# Supplementary Note: Substitutions in a Minibinder Against the Ribosomal Protein mL53

The binder covered a surface of the target formed by a long helix, the loop after it, and a short acidic helix with the turn beyond. Greasy side chains lined the middle of this surface, and acidic ones were scattered around them. The target was the large ribosomal subunit protein mL53 from Mesangiospermae (flowering plants), a component of the mitochondrial ribosome. The binder was an 82-residue helical minibinder. Structures and outcomes alike were computed, not measured, so every binding effect below, however plausible, is only a prediction.

Target sequence: MLKFLSKVKIEFNALDPRTAACMEFLAQCNARTAKESNPSCQLLVKRRTDSFPPQISVTFVNGVEEVFDATSTPAQTIRKMILEKGQQLETEQMFREAGEKWPVIIPEEELRQSFPGTKPRKAEEKKQ

Starting binder sequence: SAAEEAEELMSEEERRELAERIYRPLMMMFPQVRAQFEARGGSYEQVMRYMMRMMMRFREKLGGRLFDRAEEMVIRVMRAQQ

Folding the sequences together gives this model.
């Protein structure tokens, strides 16, 4: 999961009873496989003294930021959301590098058969 | 094939990169293309042709052994769903 991230910030008040997701998420970030996937990812843990709710903030490698409410969202769900977003951002990057737009928008001409009512010789096209 | 032989020589790290940085984005494109053709009553053959043209464009700019393998994997999936 850290492969997609440049920064992780985990904030909570130690007296807040709803810190389980933050603790589990922190443990996942400290796992050897996570650290090996991206050793450059900055991990910050901020212990608060105010009523600020447990929160997980991430910065993706492309600079996009996301904030997760950790009071009721399980750490596994937050991990899944980060993985899905990271994959989406990599897809956008691949399309951008190829000079293509994401999401894909097919031109109207391509969506319609050029000659409706004419039977093309599809056998020749299938030889590709 | 050459693409399959190249994959056999890959490290596990290269295999993960293939799957996550090339194959998965191509497979994210497939349902978008399919949905747009299906919304107009298009055939699966039209979906296949468009996908093949798009992958050819990507190969021209991003080609290499990892791309060749990912393209082959995508084609196998699309043919299996035909």
């Amino acid at each position: 999961m850290l492969k997609f991230l440049s920064k992780v910030k985990i904030e909570f008040n130690a007296l807040d009873p709803r810190t389980a997701a933050c603790m589990e998420f922190l443990a996942q970030c400290n796992a050897r496989t996570a650290k090996e996937s991206n050793p450059s990812c900055q991990l910050l843990v901020k212990r608060r003294t105010d009523s600020f709710p447990p929160q997980i903030s991430v910065t993706f490698v492309n600079g996009v930021e996301e904030v997760f409410d950790a009071t009721s969202t399980p750490a596994q769900t937050i991990r899944k959301m980060i993985l899905e977003k990271g994959q989406q951002l990599e897809t956008e990057q691949m399309f951008r590098e190829a000079g293509e737009k994401w999401p894909v928008i097919i031109p109207e001409e391509e969506l319609r058969q050029s000659f409706p009512g004419t039977k093309p010789r599809k056998a020749e096209e299938k030889k590709q | 094939s050459a693409a399959e032989e190249a994959e056999e020589l890959m490290s596990e790290e290269e295999r993960r990169e293939l799957a996550e940085r090339i194959y998965r984005p191509l497979m994210m494109m497939f349902p978008q293309v399919r949905a747009q053709f299906e919304a107009r009553g298009g055939s699966y053959e039209q979906v296949m042709r468009y996908m093949m043209r798009m992958m050819m464009r990507f190969r021209e700019k991003l080609g290499g052994r990892l791309f060749d393998r990912a393209e082959e994997m995508v084609i196998r999936v699309m043919r299996a769903q035909q």

In the starting model, binder helices 2 and 3 made the contacts. P25, L26, M29, V33 and F58 of the binder lay against a nonpolar strip that included M94, F95, V104 and I106 of the target. Binder Q36 hydrogen-bonded to the target backbone at V104 and I106. Around this core, binder R21, R40, R53 and R57 paired with target E90, E108, E110 and E100, while binder E20 paired with target K3. Each step below was compared with the working design, the best found up to that point.

## 1. V33M

Predicted binding verdict, V33M in the binder: much worsened. The working design stayed as it was. V33, on helix 2, had packed against target I106. With methionine there, the interface could not be modelled with confidence, so no new contacts can be described. The longer side chain may have been too large for the space valine filled.

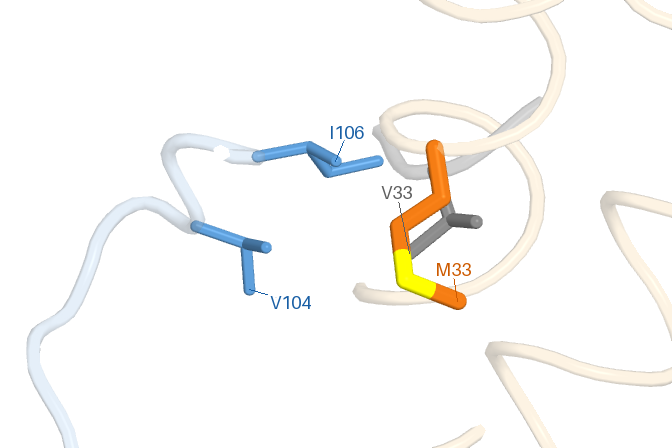
Close-up of V33M laid onto the earlier design's pose, old side chain gray, new one orange, and target residues V104 and I106 blue. Throughout, dashed lines are the polar contacts of just the one model drawn; the text counts only contacts that most of the models share.

## 2. L62V

Predicted effect of L62V on target engagement: reduced relative to the working design, which was kept. L62, on helix 3, had only grazed target M94, E97 and A98. The valine packed on M94 and E97, and binder R21 also gained packing on E90, while M28 lost its contact with Q88. These changes do not explain the poorer result.

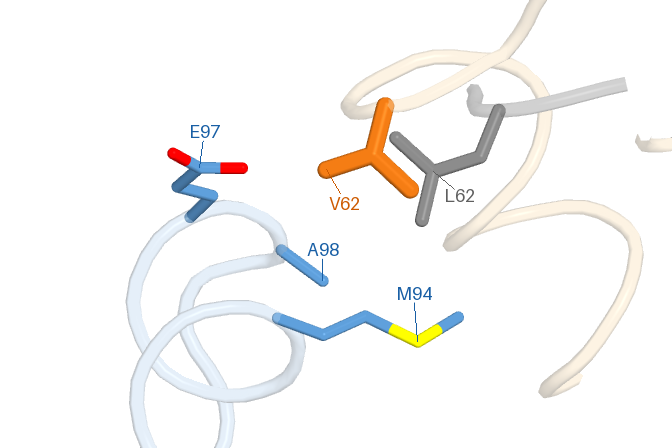
Close-up of L62V with target residues M94, E97 and A98.

## 3. F58L

F58L: no real change in predicted binding, so the working design was retained. F58, on helix 3, had touched target M94, F95, A98 and E100; leucine kept only F95. Binder L62 gained packing on M94 as L26 lost it. Leucine is smaller but still nonpolar, which may be why the loss of contacts cost so little.

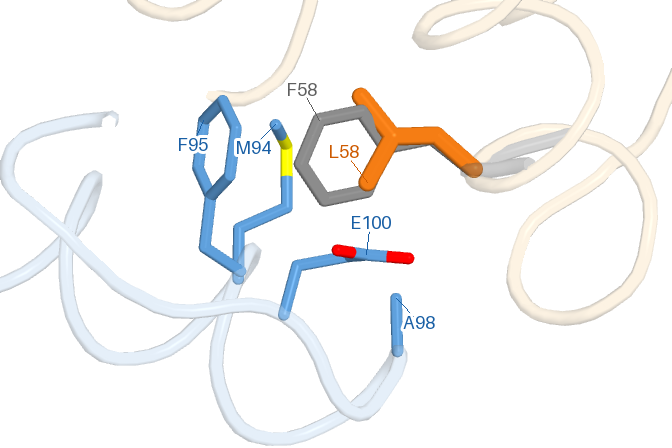
Close-up of F58L with target residues M94, F95, A98 and E100.

## 4. M28L, Q36I, F58Y and K61V

Our model suggests that M28L, Q36I, F58Y and K61V together strongly hinder recognition of the target. None was carried forward. On helix 2, M28 had packed on target Q88, T91 and W102, and Q36 had hydrogen-bonded to the backbone of V104 and I106. On helix 3, F58 had covered M94, F95, A98 and E100, and K61 had hydrogen-bonded to the backbone of A98. The model of the new interface was unreliable. Isoleucine and valine cannot supply the side-chain hydrogen bonds of Q36 and K61, a possible factor, but the four effects cannot be separated.

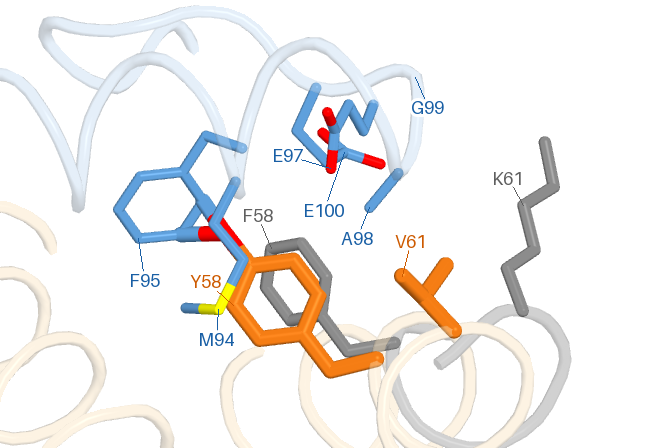
Close-up of F58Y and K61V with target residues M94, F95, E97, A98, G99 and E100.

## 5. E20Q

Predicted binding verdict, E20Q in the binder: improved. The substitution entered the working design. E20, on helix 2, had formed a salt bridge with target K3; the neutral glutamine made no steady contact. Binder R24 now sat near K3, two positive charges close together, while L62 gained packing on M94 and M28 lost Q88. On contacts alone, losing a salt bridge would not be expected to help, and the gain remains unexplained.

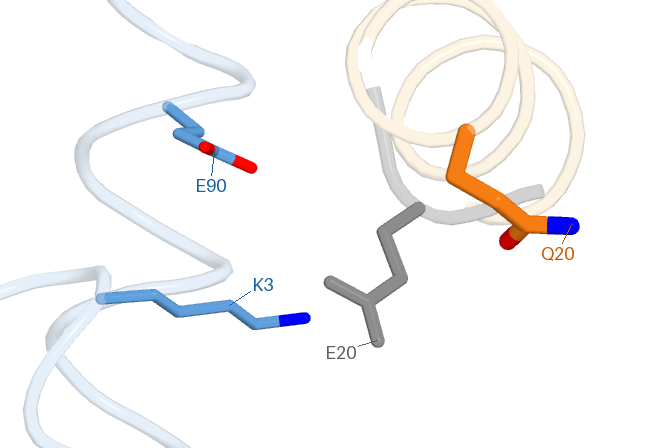
Close-up of E20Q with target residues K3 and E90.

## 6. Q36L

Predicted effect of Q36L on target engagement: sharply reduced relative to the working design, which did not change. Q36, on helix 2, had packed on target I106 and hydrogen-bonded through its side chain to the backbone of V104 and I106. The leucine variant gave no dependable interface. Leucine is of similar size but cannot hydrogen-bond through its side chain, and that loss probably mattered.

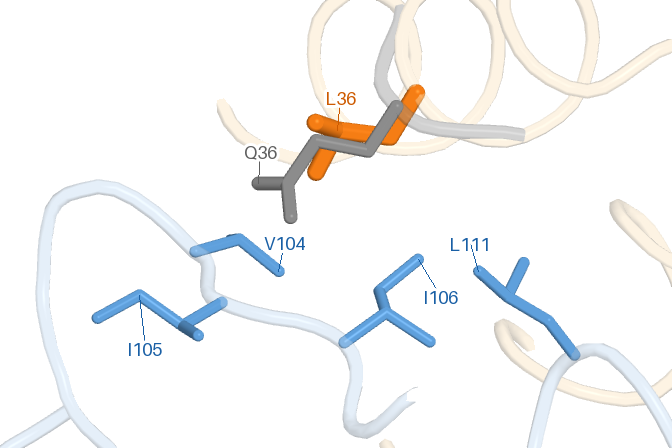
Close-up of Q36L with target residues V104, I105, I106 and L111.

## 7. P25Q, M28I, M29F and M54N

P25Q, M28I, M29F and M54N: together, a far worse binder by prediction. The working design was left intact. On helix 2, P25 had packed on target T91 and M94, M28 on T91 and W102, and M29 on F95 and V104; on helix 3, M54 had packed on E100. The new arrangement could not be placed with confidence. Two of the changes put polar side chains where nonpolar ones had been, which may have weakened packing, but no single substitution can be blamed.

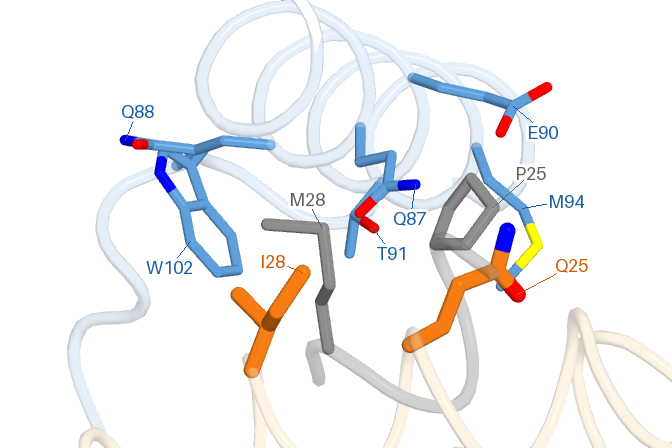
Close-up of P25Q and M28I with target residues Q87, Q88, E90, T91, M94 and W102.

## 8. P25E

Our model suggests that P25E severely hinders recognition of the target. P25 was therefore kept. The glutamate still packed on target T91 and M94, and it added hydrogen bonds to Q87 and T91, but it also lay close to E90. Elsewhere, binder L26 lost M94 and Q32 lost its hydrogen bond to the V104 backbone. Repulsion between the two negative charges is a likely contributor, one that the added hydrogen bonds did not offset.

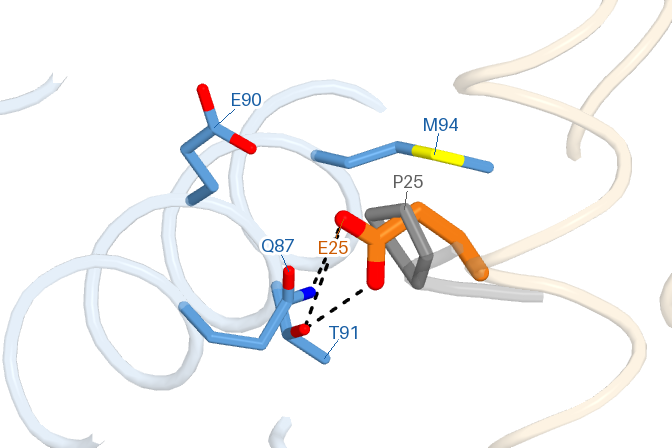
Close-up of P25E with target residues Q87, E90, T91 and M94.

## 9. L62S

Predicted binding verdict, L62S in the binder: much worsened. The working design held its place. L62, on helix 3, had by this stage packed on target M94, and serine made no steady contact. Some gains appeared elsewhere, including binder Y50 on V104 and F37 on E110. A small polar side chain offers little to a nonpolar neighbor such as M94, which probably contributed.

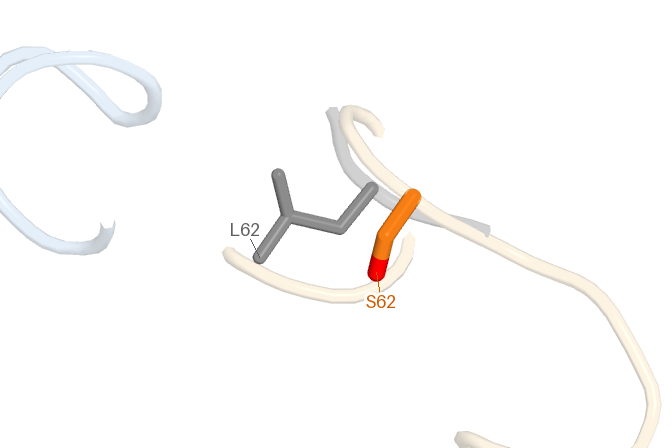
Close-up of L62S, with the old binder laid onto the new pose and no target residue close enough to be drawn.

## 10. L26V

Predicted effect of L26V on target engagement: greatly reduced relative to the working design, which went forward unchanged. L26, on helix 2, had packed on target M94. No trustworthy interface was obtained with valine. Valine is also nonpolar but smaller, so it may have filled the space less well.

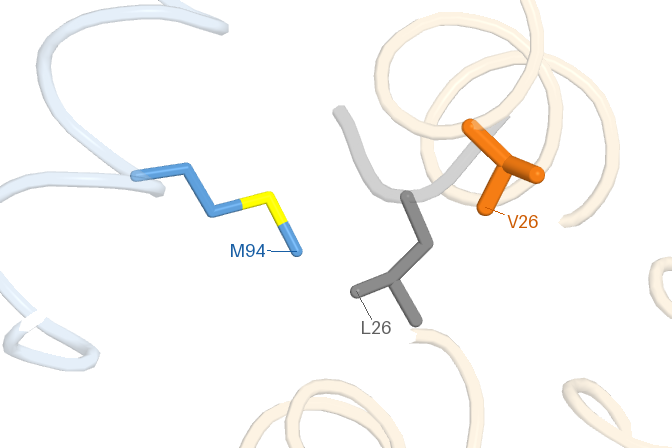
Close-up of L26V with target residue M94.

## 11. V33I, R40T, R49E and F58Y

V33I, R40T, R49E and F58Y: together, a far worse binder by prediction. All four were set aside. On helix 2, V33 had packed on target I106, and R40 had paired with E108 and packed on L111. On helix 3, F58 had covered M94, F95, A98 and E100, while R49 had made no steady contact. The resulting interface was too uncertain to read. Threonine's lack of charge would remove the pairing with E108, a plausible but unisolated cause.

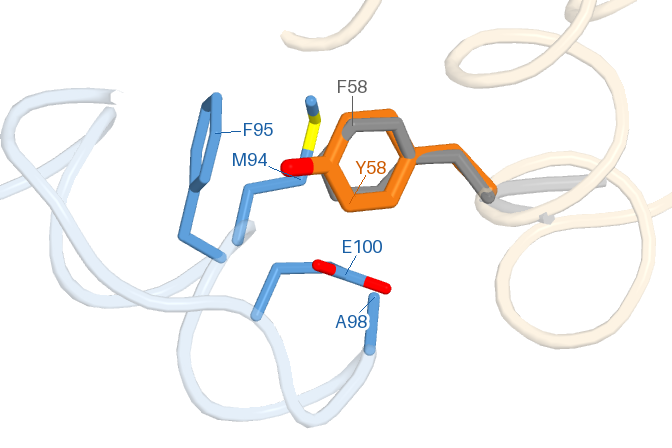
Close-up of F58Y laid onto the earlier design's pose, with target residues M94, F95, A98 and E100.

## 12. R24T, R40N, R49Q and M54D

Our model suggests that R24T, R40N, R49Q and M54D together strongly hinder recognition of the target. The working design was not altered. On helix 2, R24 had sat near the like-charged K3, and R40 had paired with target E108 and packed on L111. On helix 3, M54 had packed on E100, and R49 had touched nothing steadily. The model did not settle on a reliable interface. Swapping M54 for an acid beside E100 may have added repulsion, though the shares of the four changes are unknown.

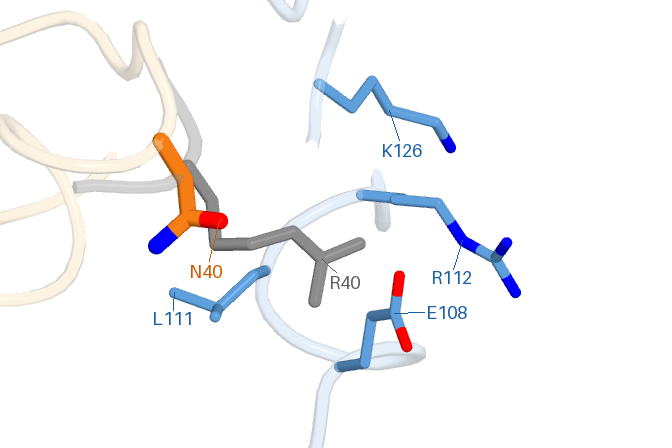
Close-up of R40N with target residues E108, L111, R112 and K126.

## 13. L18R

Predicted binding verdict, L18R in the binder: improved. Arginine was kept in the working design. Position 18, on helix 2, made no steady target contact before or after. Nearby, binder I22 gained packing on M94 and P25 on E90, while R21 lost its salt bridge with E90. An added positive charge facing a target rich in acidic residues may have helped, but the contacts do not settle it.

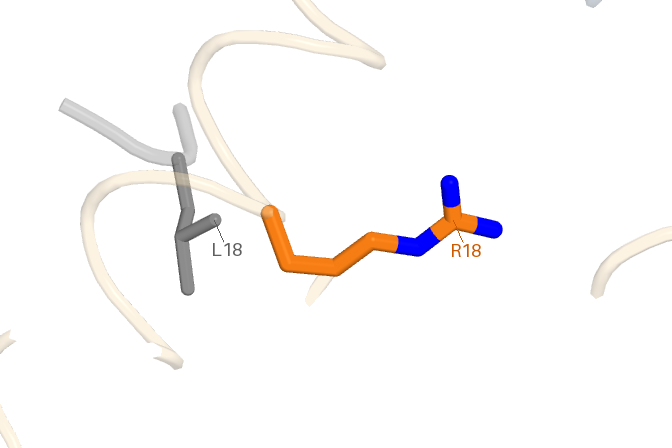
Close-up of L18R, with no target residue close enough to be drawn.

## 14. I22L

Predicted effect of I22L on target engagement: reduced relative to the working design, which was kept. I22, on helix 2, had packed on target M94, and leucine did so too. The only recorded loss was binder P25's packing on E90. The two side chains are equal in size and differ in shape, so the contacts give little explanation.

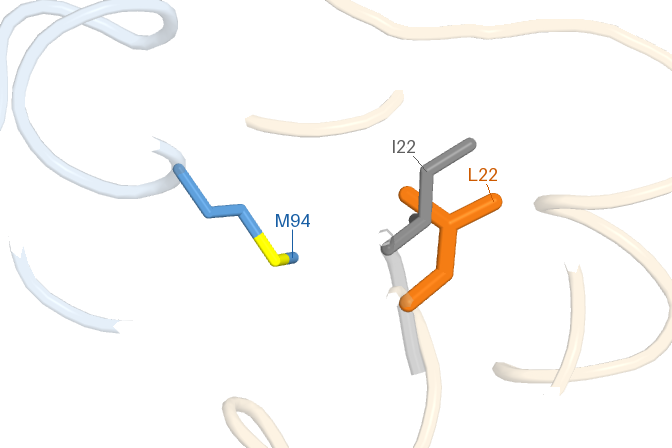
Close-up of I22L with target residue M94.

## 15. F58N

F58N: a far worse binder by prediction, and F58 remained. This helix 3 residue had covered target M94, F95, A98 and E100. The asparagine variant yielded no dependable interface. A polar side chain is poorly matched to a largely nonpolar patch, which probably explains much of the drop.

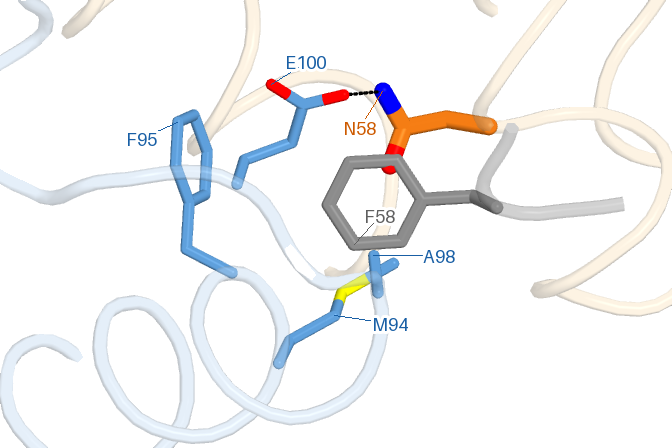
Close-up of F58N with target residues M94, F95, A98 and E100.

## 16. P25A, F37Y, F58M and E72R

Our model suggests that P25A, F37Y, F58M and E72R together enhance recognition of the target. All four joined the working design. On helix 2, A25 gave up E90 but kept T91 and M94 and added F95; Y37 kept I106 and L111 and gained a hydrogen bond to the backbone of E110. On helix 3, M58 kept F95 and A98 but lost M94 and E100. Position 72, on helix 4, touched nothing steadily either way. Binder R18 now paired with target E97. Tyrosine's added hydroxyl may have helped, but the credit cannot be divided.

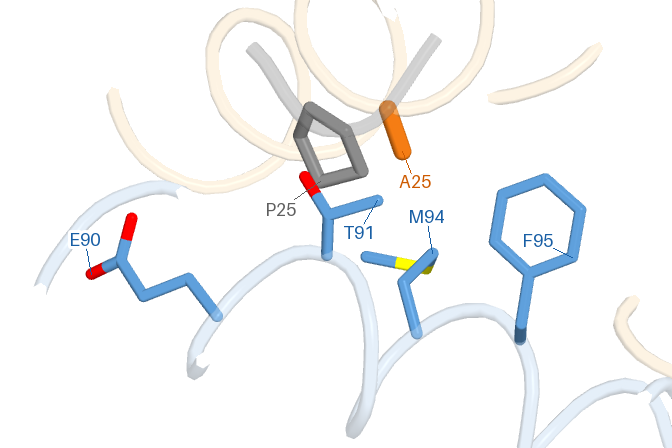
Close-up of P25A with target residues E90, T91, M94 and F95.

## 17. S43Q

Predicted binding verdict, S43Q in the binder: steady. The working design kept its serine. Position 43 lay in a loop and made no steady target contact with either residue, which fits the lack of effect.

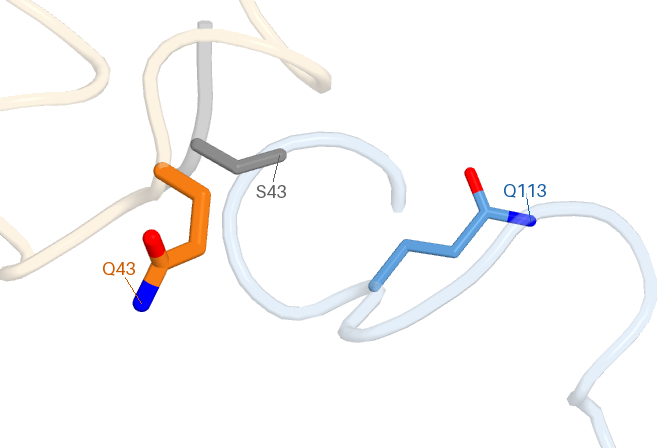
Close-up of S43Q with target residue Q113.

## 18. V33L, R40D, R53H and M58F

Predicted effect of V33L, R40D, R53H and M58F on target engagement: sharply reduced relative to the working design, which stood. On helix 2, L33 kept I106 and added V104, while D40 kept L111 but lost the salt bridge with E108. On helix 3, H53 lost the salt bridge with E110, and F58 added E100 to F95 and A98. Losing two charge pairs is the likeliest cause, though the group was not separated.

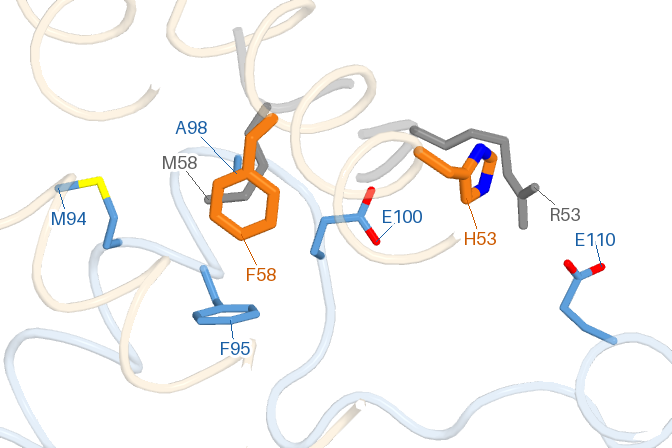
Close-up of M58F and R53H with target residues M94, F95, A98, E100 and E110.

## The final design

The best design overall was the one reached at step 16, carrying L18R, E20Q, P25A, F37Y, F58M and E72R. It was predicted to bind far better than the starting design.

Final binder sequence: SAAEEAEELMSEEERRERAQRIYRALMMMFPQVRAQYEARGGSYEQVMRYMMRMMMRMREKLGGRLFDRAERMVIRVMRAQQ

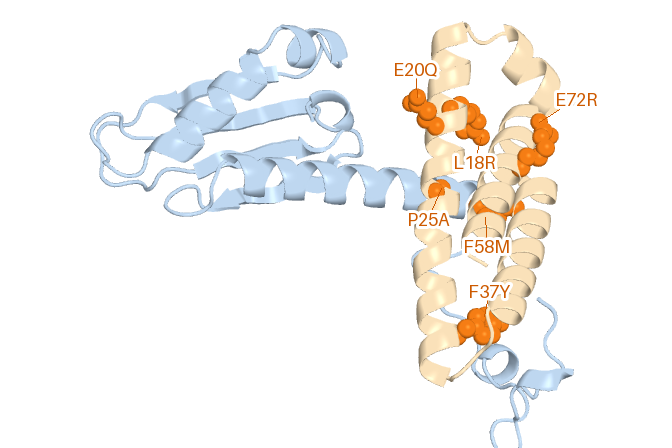
The whole final complex, target pale blue and binder pale orange, with side chains that differ from the start as orange spheres.

## What this target wants from a binder

The predictions favor a nonpolar core on helices 2 and 3, set against target M94, F95, A98, V104 and I106. Position 33 favored valine: methionine alone was far worse, and isoleucine and leucine appeared only in failing groups. Leucine was favored at 26 and 62, and isoleucine at 22. Position 58 accepted leucine and, within a successful group, methionine, but not asparagine; tyrosine there appeared only in failing groups. Position 25 suited a small nonpolar residue, with alanine part of a successful group and glutamate strongly disfavored near E90.

Position 36 called for glutamine, whose side chain reached the target backbone at V104 and I106. Arginines at 40, 53 and 57 faced E108, E110 and E100; replacing 40 or 53 was tried only within failing groups, so their individual worth is likely but unproven. Arginine at 18 was favored, whereas the salt bridge from E20 to K3 proved dispensable. Position 43 tolerated change.

What to avoid, by these predictions, is a polar side chain in the nonpolar core, an acid beside the target's glutamates, and the assumption that a longer list of contacts means a better binder.